Substitutions in a minibinder against TonB

An arginine sits midway along a strand of TonB, two places from a glutamate, so that opposite charges project from the same face. That strand and a neighbouring helix formed the core of the site for a 70-residue minibinder. All structures and outcomes here were computed rather than measured, with each substitution judged by how a structure prediction model rated the interface.

The target sequence: MKRNLPLIILLSSLVMGCTQHKTDMPRQLVKALPQYPAYAAANYIKGRVDVKFDIGADGTVTRIEFIRSEPHHLFDEQVVKAMAKWRFEKDRPCKGVKKTFIFSPSAP

The starting binder: QVREEEEGEYSFAFFSFPEGGRRVFLLFNVRPPRSRREVLRRLRERVEREGISARNSLVRFYRDPALLAQ

Here is the predicted structure of the unmutated complex.
Amino acid sequence: MKRNLPLIILLSSLVMGCTQHKTDMPRQLVKALPQYPAYAAANYIKGRVDVKFDIGADGTVTRIEFIRSEPHHLFDEQVVKAMAKWRFEKDRPCKGVKKTFIFSPSAP
Amino acid sequence: QVREEEEGEYSFAFFSFPEGGRRVFLLFNVRPPRSRREVLRRLRERVEREGISARNSLVRFYRDPALLAQ
Repeated sequence: MKRNLPLIILLSSLVMGCTQHKTDMPRQLVKALPQYPAYAAANYIKGRVDVKFDIGADGTVTRIEFIRSEPHHLFDEQVVKAMAKWRFEKDRPCKGVKKTFIFSPSAP
Repeated sequence: QVREEEEGEYSFAFFSFPEGGRRVFLLFNVRPPRSRREVLRRLRERVEREGISARNSLVRFYRDPALLAQ
């Protein structure tokens, strides 16, 4: 139970935007994983991608910001393509959700 | 010649641009699918509304989200 004073200031960004609290996020209805890029798979290149993304009222991902992308750019488009297929509950928009993707090739 | 042969309809597009040393993608789901021109018009309106510079930007169009599974 929160009093109605200082909490508002601390959570002034609580314009009901999702702040990555599980209980505030819409439920994910469709998930897809990025495919390994052919060049990276053929050359056994590992990778890591950290993003922030927004979920729109229509339940789709509307914005992705690449916070960390190693190697630079190599995996980004596959991450975008996968997230484009994600679907969430409608009418529960959420901004700034964090996600990390780890790319590990199969051993030769 | 713009041979894109952009006949048919597109259900998805993204627009990427640099911001603060990072790359940002705006994703635009179009349902029902629309012509490339219409999708581009909607993307331009969003870019203008959000005040995003088109410098060093890239746009791509896809006809079917299932094709993104590749």

Each design was made from the best so far, the incumbent, and compared with it. The first, F14S/L26P, scored far below the start. In the binder, Phe14 on the first strand had rested on TonB Val80, and Leu26 on the second against TonB Arg63. The variant could not be placed reliably. Proline may have disrupted the second strand, which paired with TonB's backbone, although it was not tested alone.

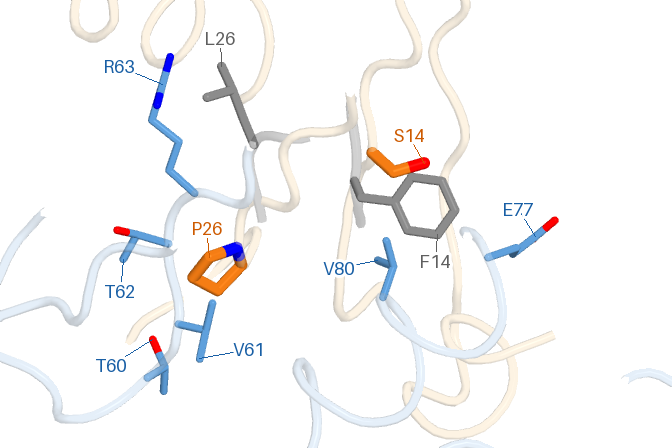
L26P and F14S overlaid on the earlier pose, with old side chains gray, new ones orange, and target residues, including Arg63 and Val80, blue. Each close-up shows one of several predicted models, with close polar atoms joined by dashes; the text counts only contacts that most of the models share.

R22Y/Q70Y was also predicted to bind far worse. Binder Arg22 had lain across TonB Glu65 and Ile67, forming a salt bridge with the glutamate, whereas the terminal Gln70 only grazed the target. No dependable pose emerged, so the lost charge pair is only a plausible cause.

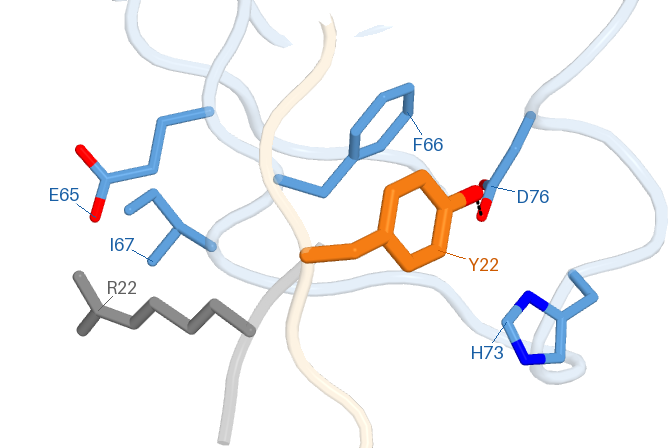
R22Y beside target Glu65, Phe66 and Ile67.

L27I scored level with the start. The isoleucine kept the main-chain hydrogen bond to TonB Thr62 and the packing on Val61, Ile64 and Ala84, giving up Val80. Either aliphatic shape seemed acceptable, and leucine stayed.

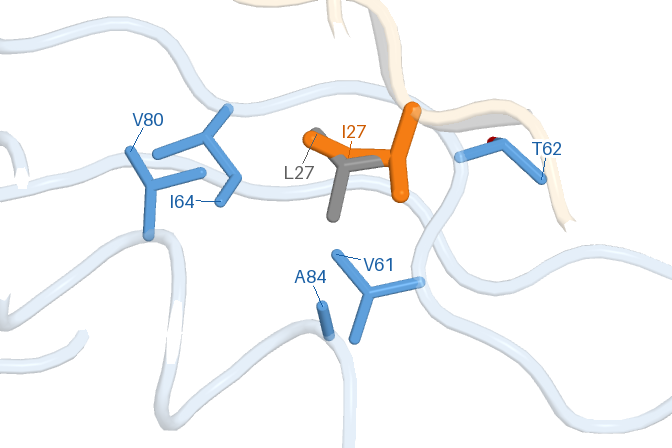
L27I among target Val61, Thr62, Ile64, Val80 and Ala84.

F14N was expected to enhance affinity greatly, and it became the incumbent. Phenylalanine had packed against TonB Val80, which asparagine merely brushed. Reduced contact does not itself explain the gain, but the bulky ring may have hindered the seating of the binder's sheet.

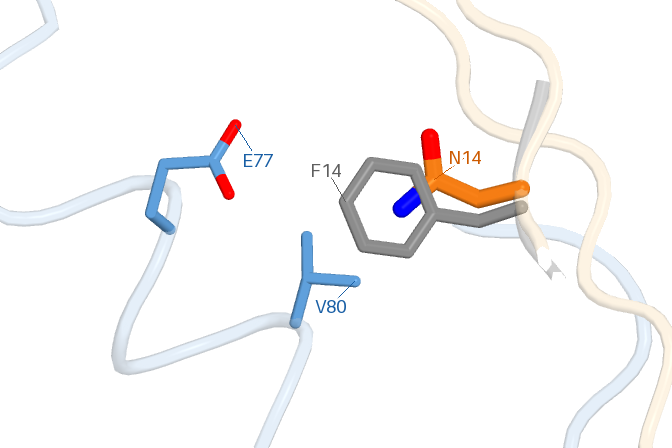
F14N near target Glu77 and Val80.

E19R/R23Y/F25H was a poorer predicted binder. At binder position 19, a salt bridge to TonB Arg63 gave way to adjacent positive charges. Tyr23 still touched TonB His73 but lost the bridge to Asp76, and His25 put a more polar ring against TonB Phe66 and Val80. The backbone hydrogen bonds survived, suggesting that the cost lay in one or more of these side chains.

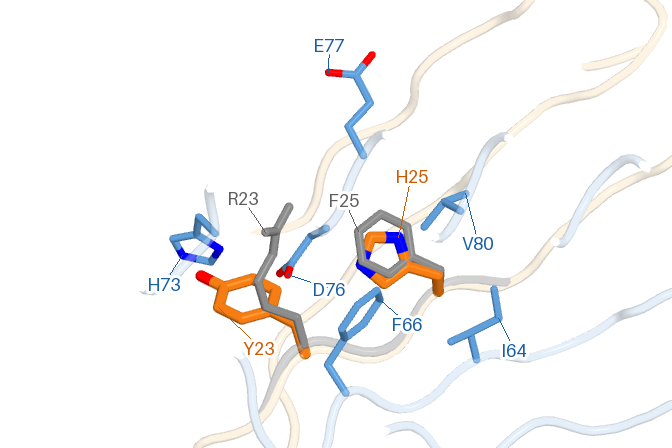
F25H and R23Y with target Phe66, His73, Asp76 and Val80.

N14T/N29Q scored below the incumbent. Threonine skimmed TonB Val80 much as asparagine had. Binder Gln29 stayed on TonB Thr60 and reached the backbone of Ala84 with a new hydrogen bond, so these contacts offered no obvious reason for the decline.

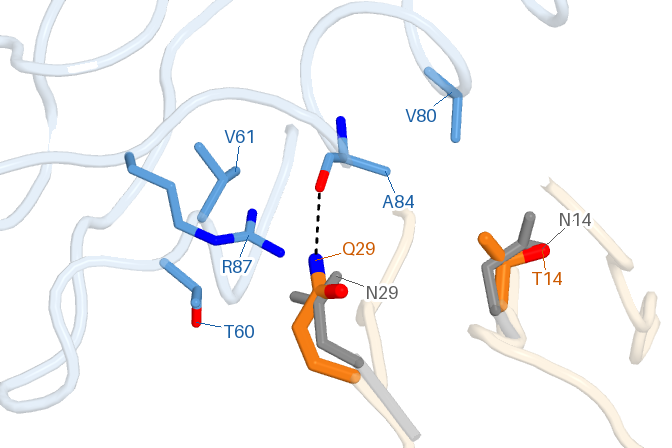
N29Q and N14T with target Thr60, Val80 and Ala84.

On its own, N29Q was likewise expected to reduce affinity. The hydrogen bond to TonB Ala84 appeared again, but binder Tyr62 no longer lay against TonB Lys81, and binder Asp64 and Leu67 lost their hold on TonB Lys85. The local gain may have come at the expense of the fit along the target helix.

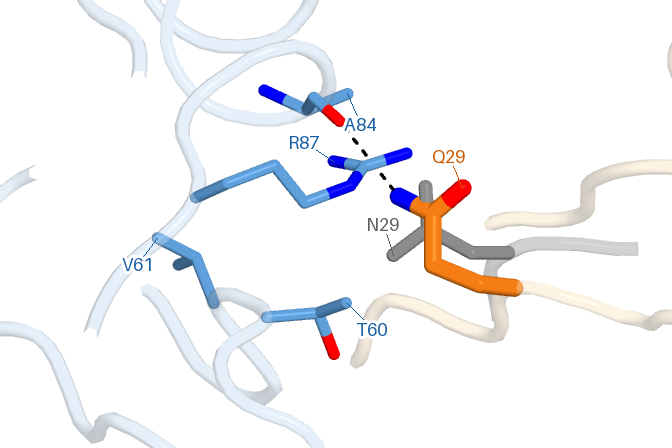
N29Q near target Thr60, Val61, Ala84 and Arg87.

E19I was predicted to bind worse. Isoleucine scarcely reached TonB Arg63, with which glutamate had formed a salt bridge, and the bridge from binder Asp64 to TonB Lys85 also disappeared. Charge pairing seemed useful in this background.

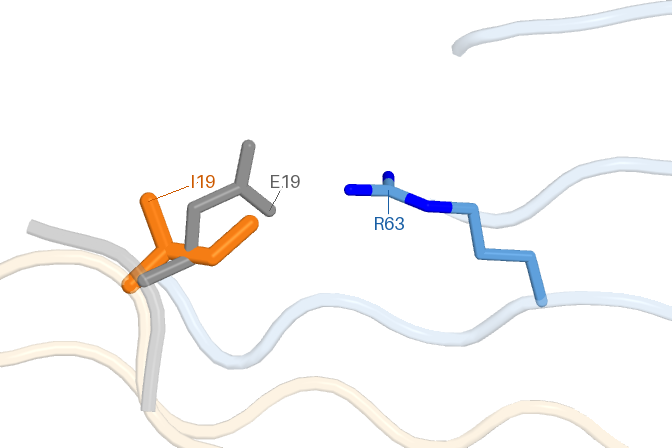
E19I beside target Arg63.

V24E scored far below the incumbent. Binder Val24 had lain against both Arg63 and Glu65 of TonB. Glutamate paired with the arginine, but it also approached the like charge of Glu65, and binder Glu19 lost its own bridge to Arg63. The design apparently traded one salt bridge for another while adding repulsion.

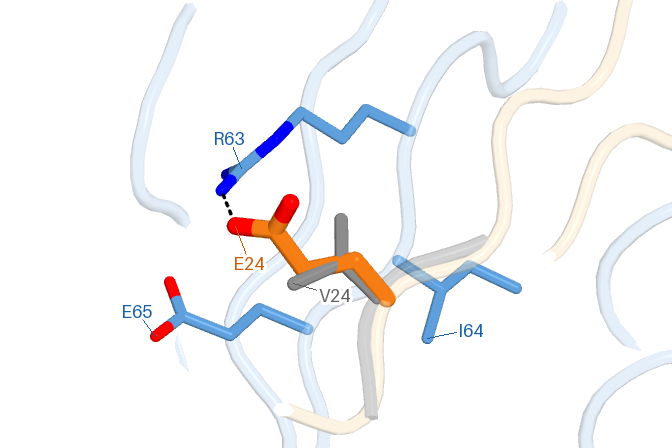
V24E against target Arg63, Ile64 and Glu65.

N29Q/L43I was a better predicted binder, and both substitutions were carried forward. Gln29 now hydrogen-bonded to TonB Arg87 as well as to the Ala84 backbone. Since N29Q alone had scored below the same incumbent, L43I made the difference. Neither leucine nor isoleucine at that position in the binder's second helix touched the target consistently, so the effect was presumably indirect, perhaps through internal packing.

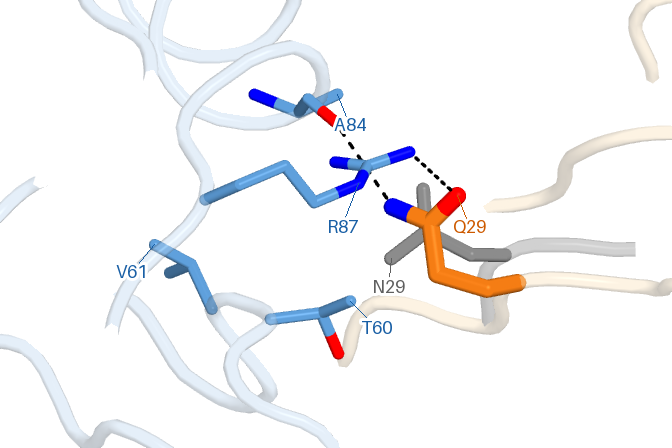
N29Q with target Thr60, Ala84 and Arg87.

L68M/Q70S left predicted binding essentially unchanged and was not kept. Methionine, like leucine, made only glancing contact with TonB Ala84 and Lys85, and serine gave up a faint touch on TonB Gln35. These positions in the binder's tail appeared to contribute little.

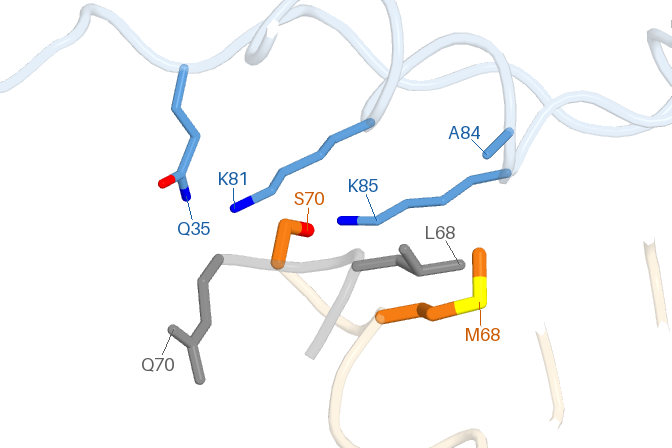
L68M and Q70S with target Gln35, Lys81, Ala84 and Lys85.

N14T/Q29Y/R34E scored above the incumbent and replaced it. Tyr29 gave up the glutamine's hydrogen bonds but spread over TonB Thr60, Val61 and Ala84 and bonded to the Val61 backbone. Thr14 hardly touched TonB Val80, and binder loop position 34 still had no lasting target contact. Farther along, binder Arg23 engaged TonB His73 and Asp76. The tyrosine was the most visible change, but the credit could not be divided among the three.

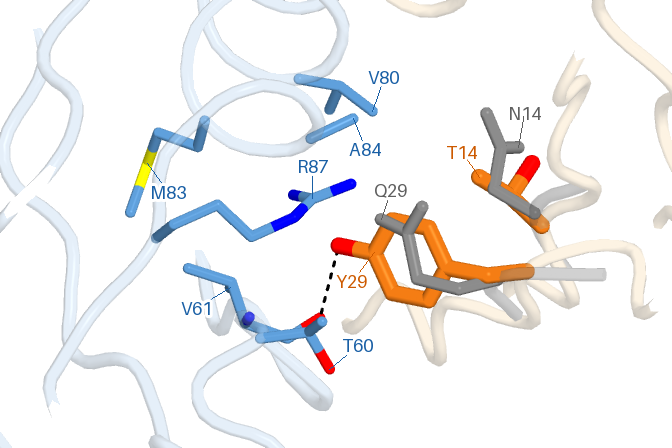
Q29Y and N14T with target Thr60, Val61, Val80 and Ala84.

Y29P/D64E was predicted to bind about as well, and the incumbent stood. Proline retained only the packing on TonB Thr60, while binder Glu64 formed a salt bridge with TonB Lys81, which the shorter aspartate had just grazed. Either the effects offset each other or the tyrosine's extra contacts mattered little.

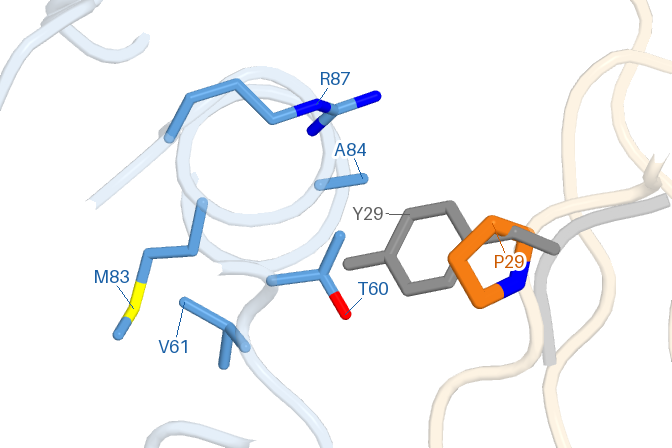
Y29P near target Thr60, Val61 and Ala84.

R22H/V24L/Y62S was expected to be a far weaker binder. It removed the arginine that paired with TonB Glu65, enlarged the valine beside TonB Arg63, and took away the tyrosine that hydrogen-bonded to TonB Glu77 and leaned on Lys81. Any of these could have contributed, and the modelled complex was too uncertain to show new contacts.

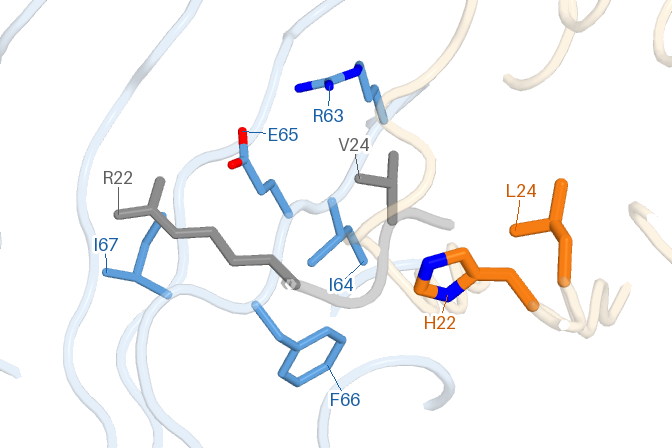
R22H and V24L superimposed on the earlier pose, with target Arg63, Glu65 and Ile67.

E19M scored about the same as the incumbent and was not adopted. Methionine lost the salt bridge to TonB Arg63 and only brushed that residue and Glu65. The bridge was therefore dispensable here, and the contrast with E19I could reflect either side-chain shape or the changed background.

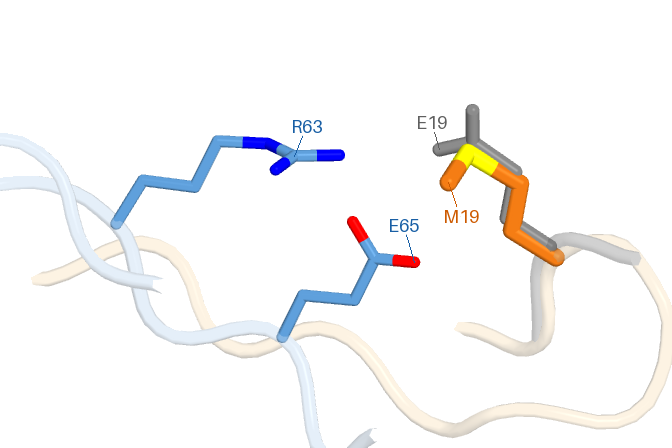
E19M beside target Arg63 and Glu65.

Y29L made no appreciable difference to predicted affinity, so tyrosine remained. Leucine packed only against TonB Thr60, while binder Leu27 picked up TonB Val61 and binder Arg46 settled on TonB Thr62. With these neighbours perhaps compensating, neither the ring nor its hydrogen bond seemed essential.

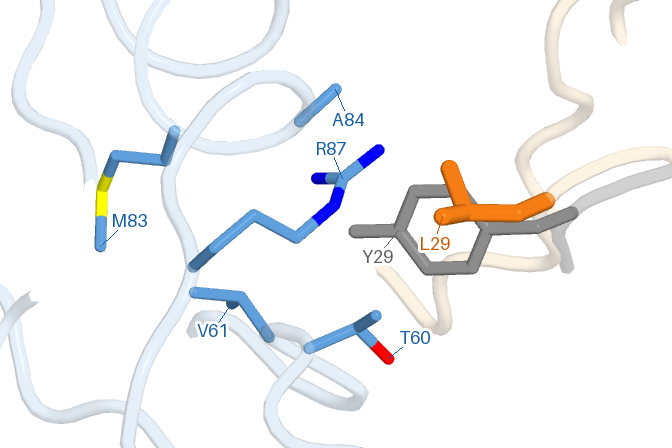
Y29L with target Thr60, Val61 and Ala84.

F12M/R22F/L26Y was a far poorer predicted binder, with no trustworthy placement on the target. Binder Phe12 had covered TonB Ala84, and Leu26 had flanked TonB Arg63. Once again a steep fall accompanied the loss of binder Arg22 and its bridge to TonB Glu65, although other substitutions came with it each time.

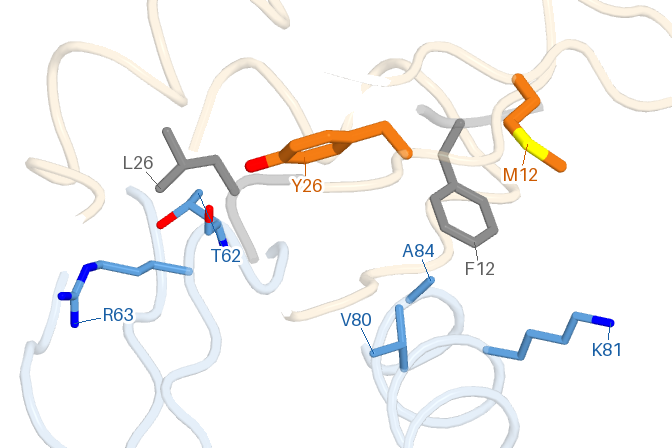
F12M and L26Y overlaid on the earlier pose, with target Arg63, Val80 and Ala84.

R23K/R60A/L67R was expected to reduce affinity sharply. Binder Arg23 and Arg60 had paired with TonB Asp76 and Glu77, respectively, and binder Leu67 had rested on TonB Lys85. Deleting one charge pair and bringing arginine toward a lysine could both be costly, but without a reliable pose this remained conjecture.

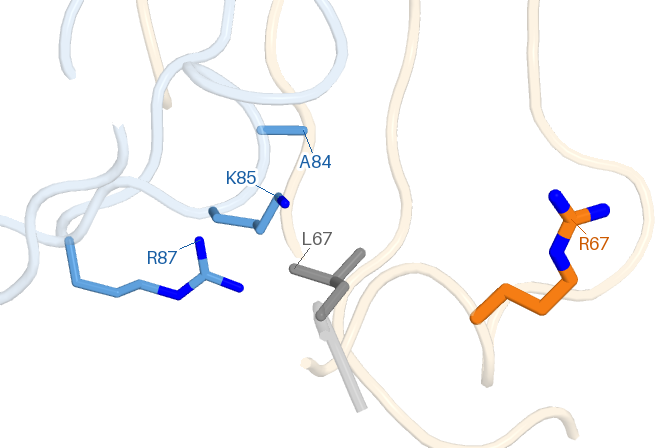
L67R superimposed on the earlier pose, near target Ala84, Lys85 and Arg87.

F25Y/Y29P scored on a par with the incumbent and did not displace it. Tyr25 preserved the backbone bond to TonB Ile64 and the packing on Phe66 and Val80, suggesting room for a hydroxyl. Pro29 again kept only TonB Thr60, and binder Arg23 let go of TonB His73 and Asp76 without evident net cost.

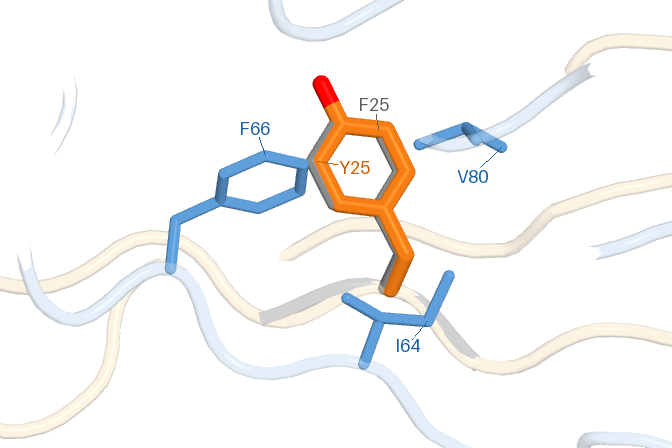
F25Y against target Ile64, Phe66 and Val80.

The best design overall carried F14T/N29Y/R34E/L43I relative to the start. It was predicted to bind far better than the start, with a confidently modelled interface.

Its sequence: QVREEEEGEYSFATFSFPEGGRRVFLLFYVRPPESRREVLRRIRERVEREGISARNSLVRFYRDPALLAQ

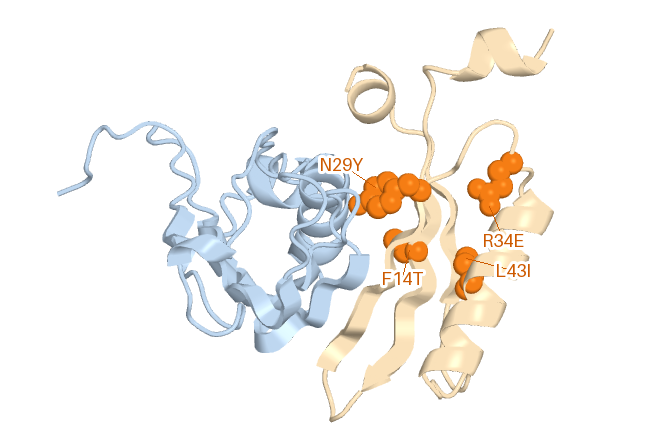
The whole final complex, with TonB pale blue, the binder pale orange, and side chains that differ from the start as orange spheres.

The predictions favor a binder that pairs its second strand with TonB, positions 23, 25 and 27 bonding to the backbone of target Phe66, Ile64 and Thr62. The better designs had an aromatic residue at 25, leucine or isoleucine at 27, and valine at 24 and leucine at 26 against TonB Arg63. They also kept binder Arg22 facing TonB Glu65, and binder Arg60 and Tyr62 facing TonB Glu77, although none of these three was tested singly.

Near TonB Val80, the predictions prefer a small polar residue at binder position 14, asparagine or threonine, to phenylalanine. Isoleucine at 43 helped from outside the interface, at least alongside Gln29. In the final background, position 29 accepted tyrosine, leucine or proline, and position 19 glutamate or methionine. The clearest thing to avoid is an acid at 24, next to TonB Glu65. On the less direct evidence of combined substitutions, the predictions also disfavor proline in the middle of the pairing strand and the removal of the arginines that meet TonB's acidic residues.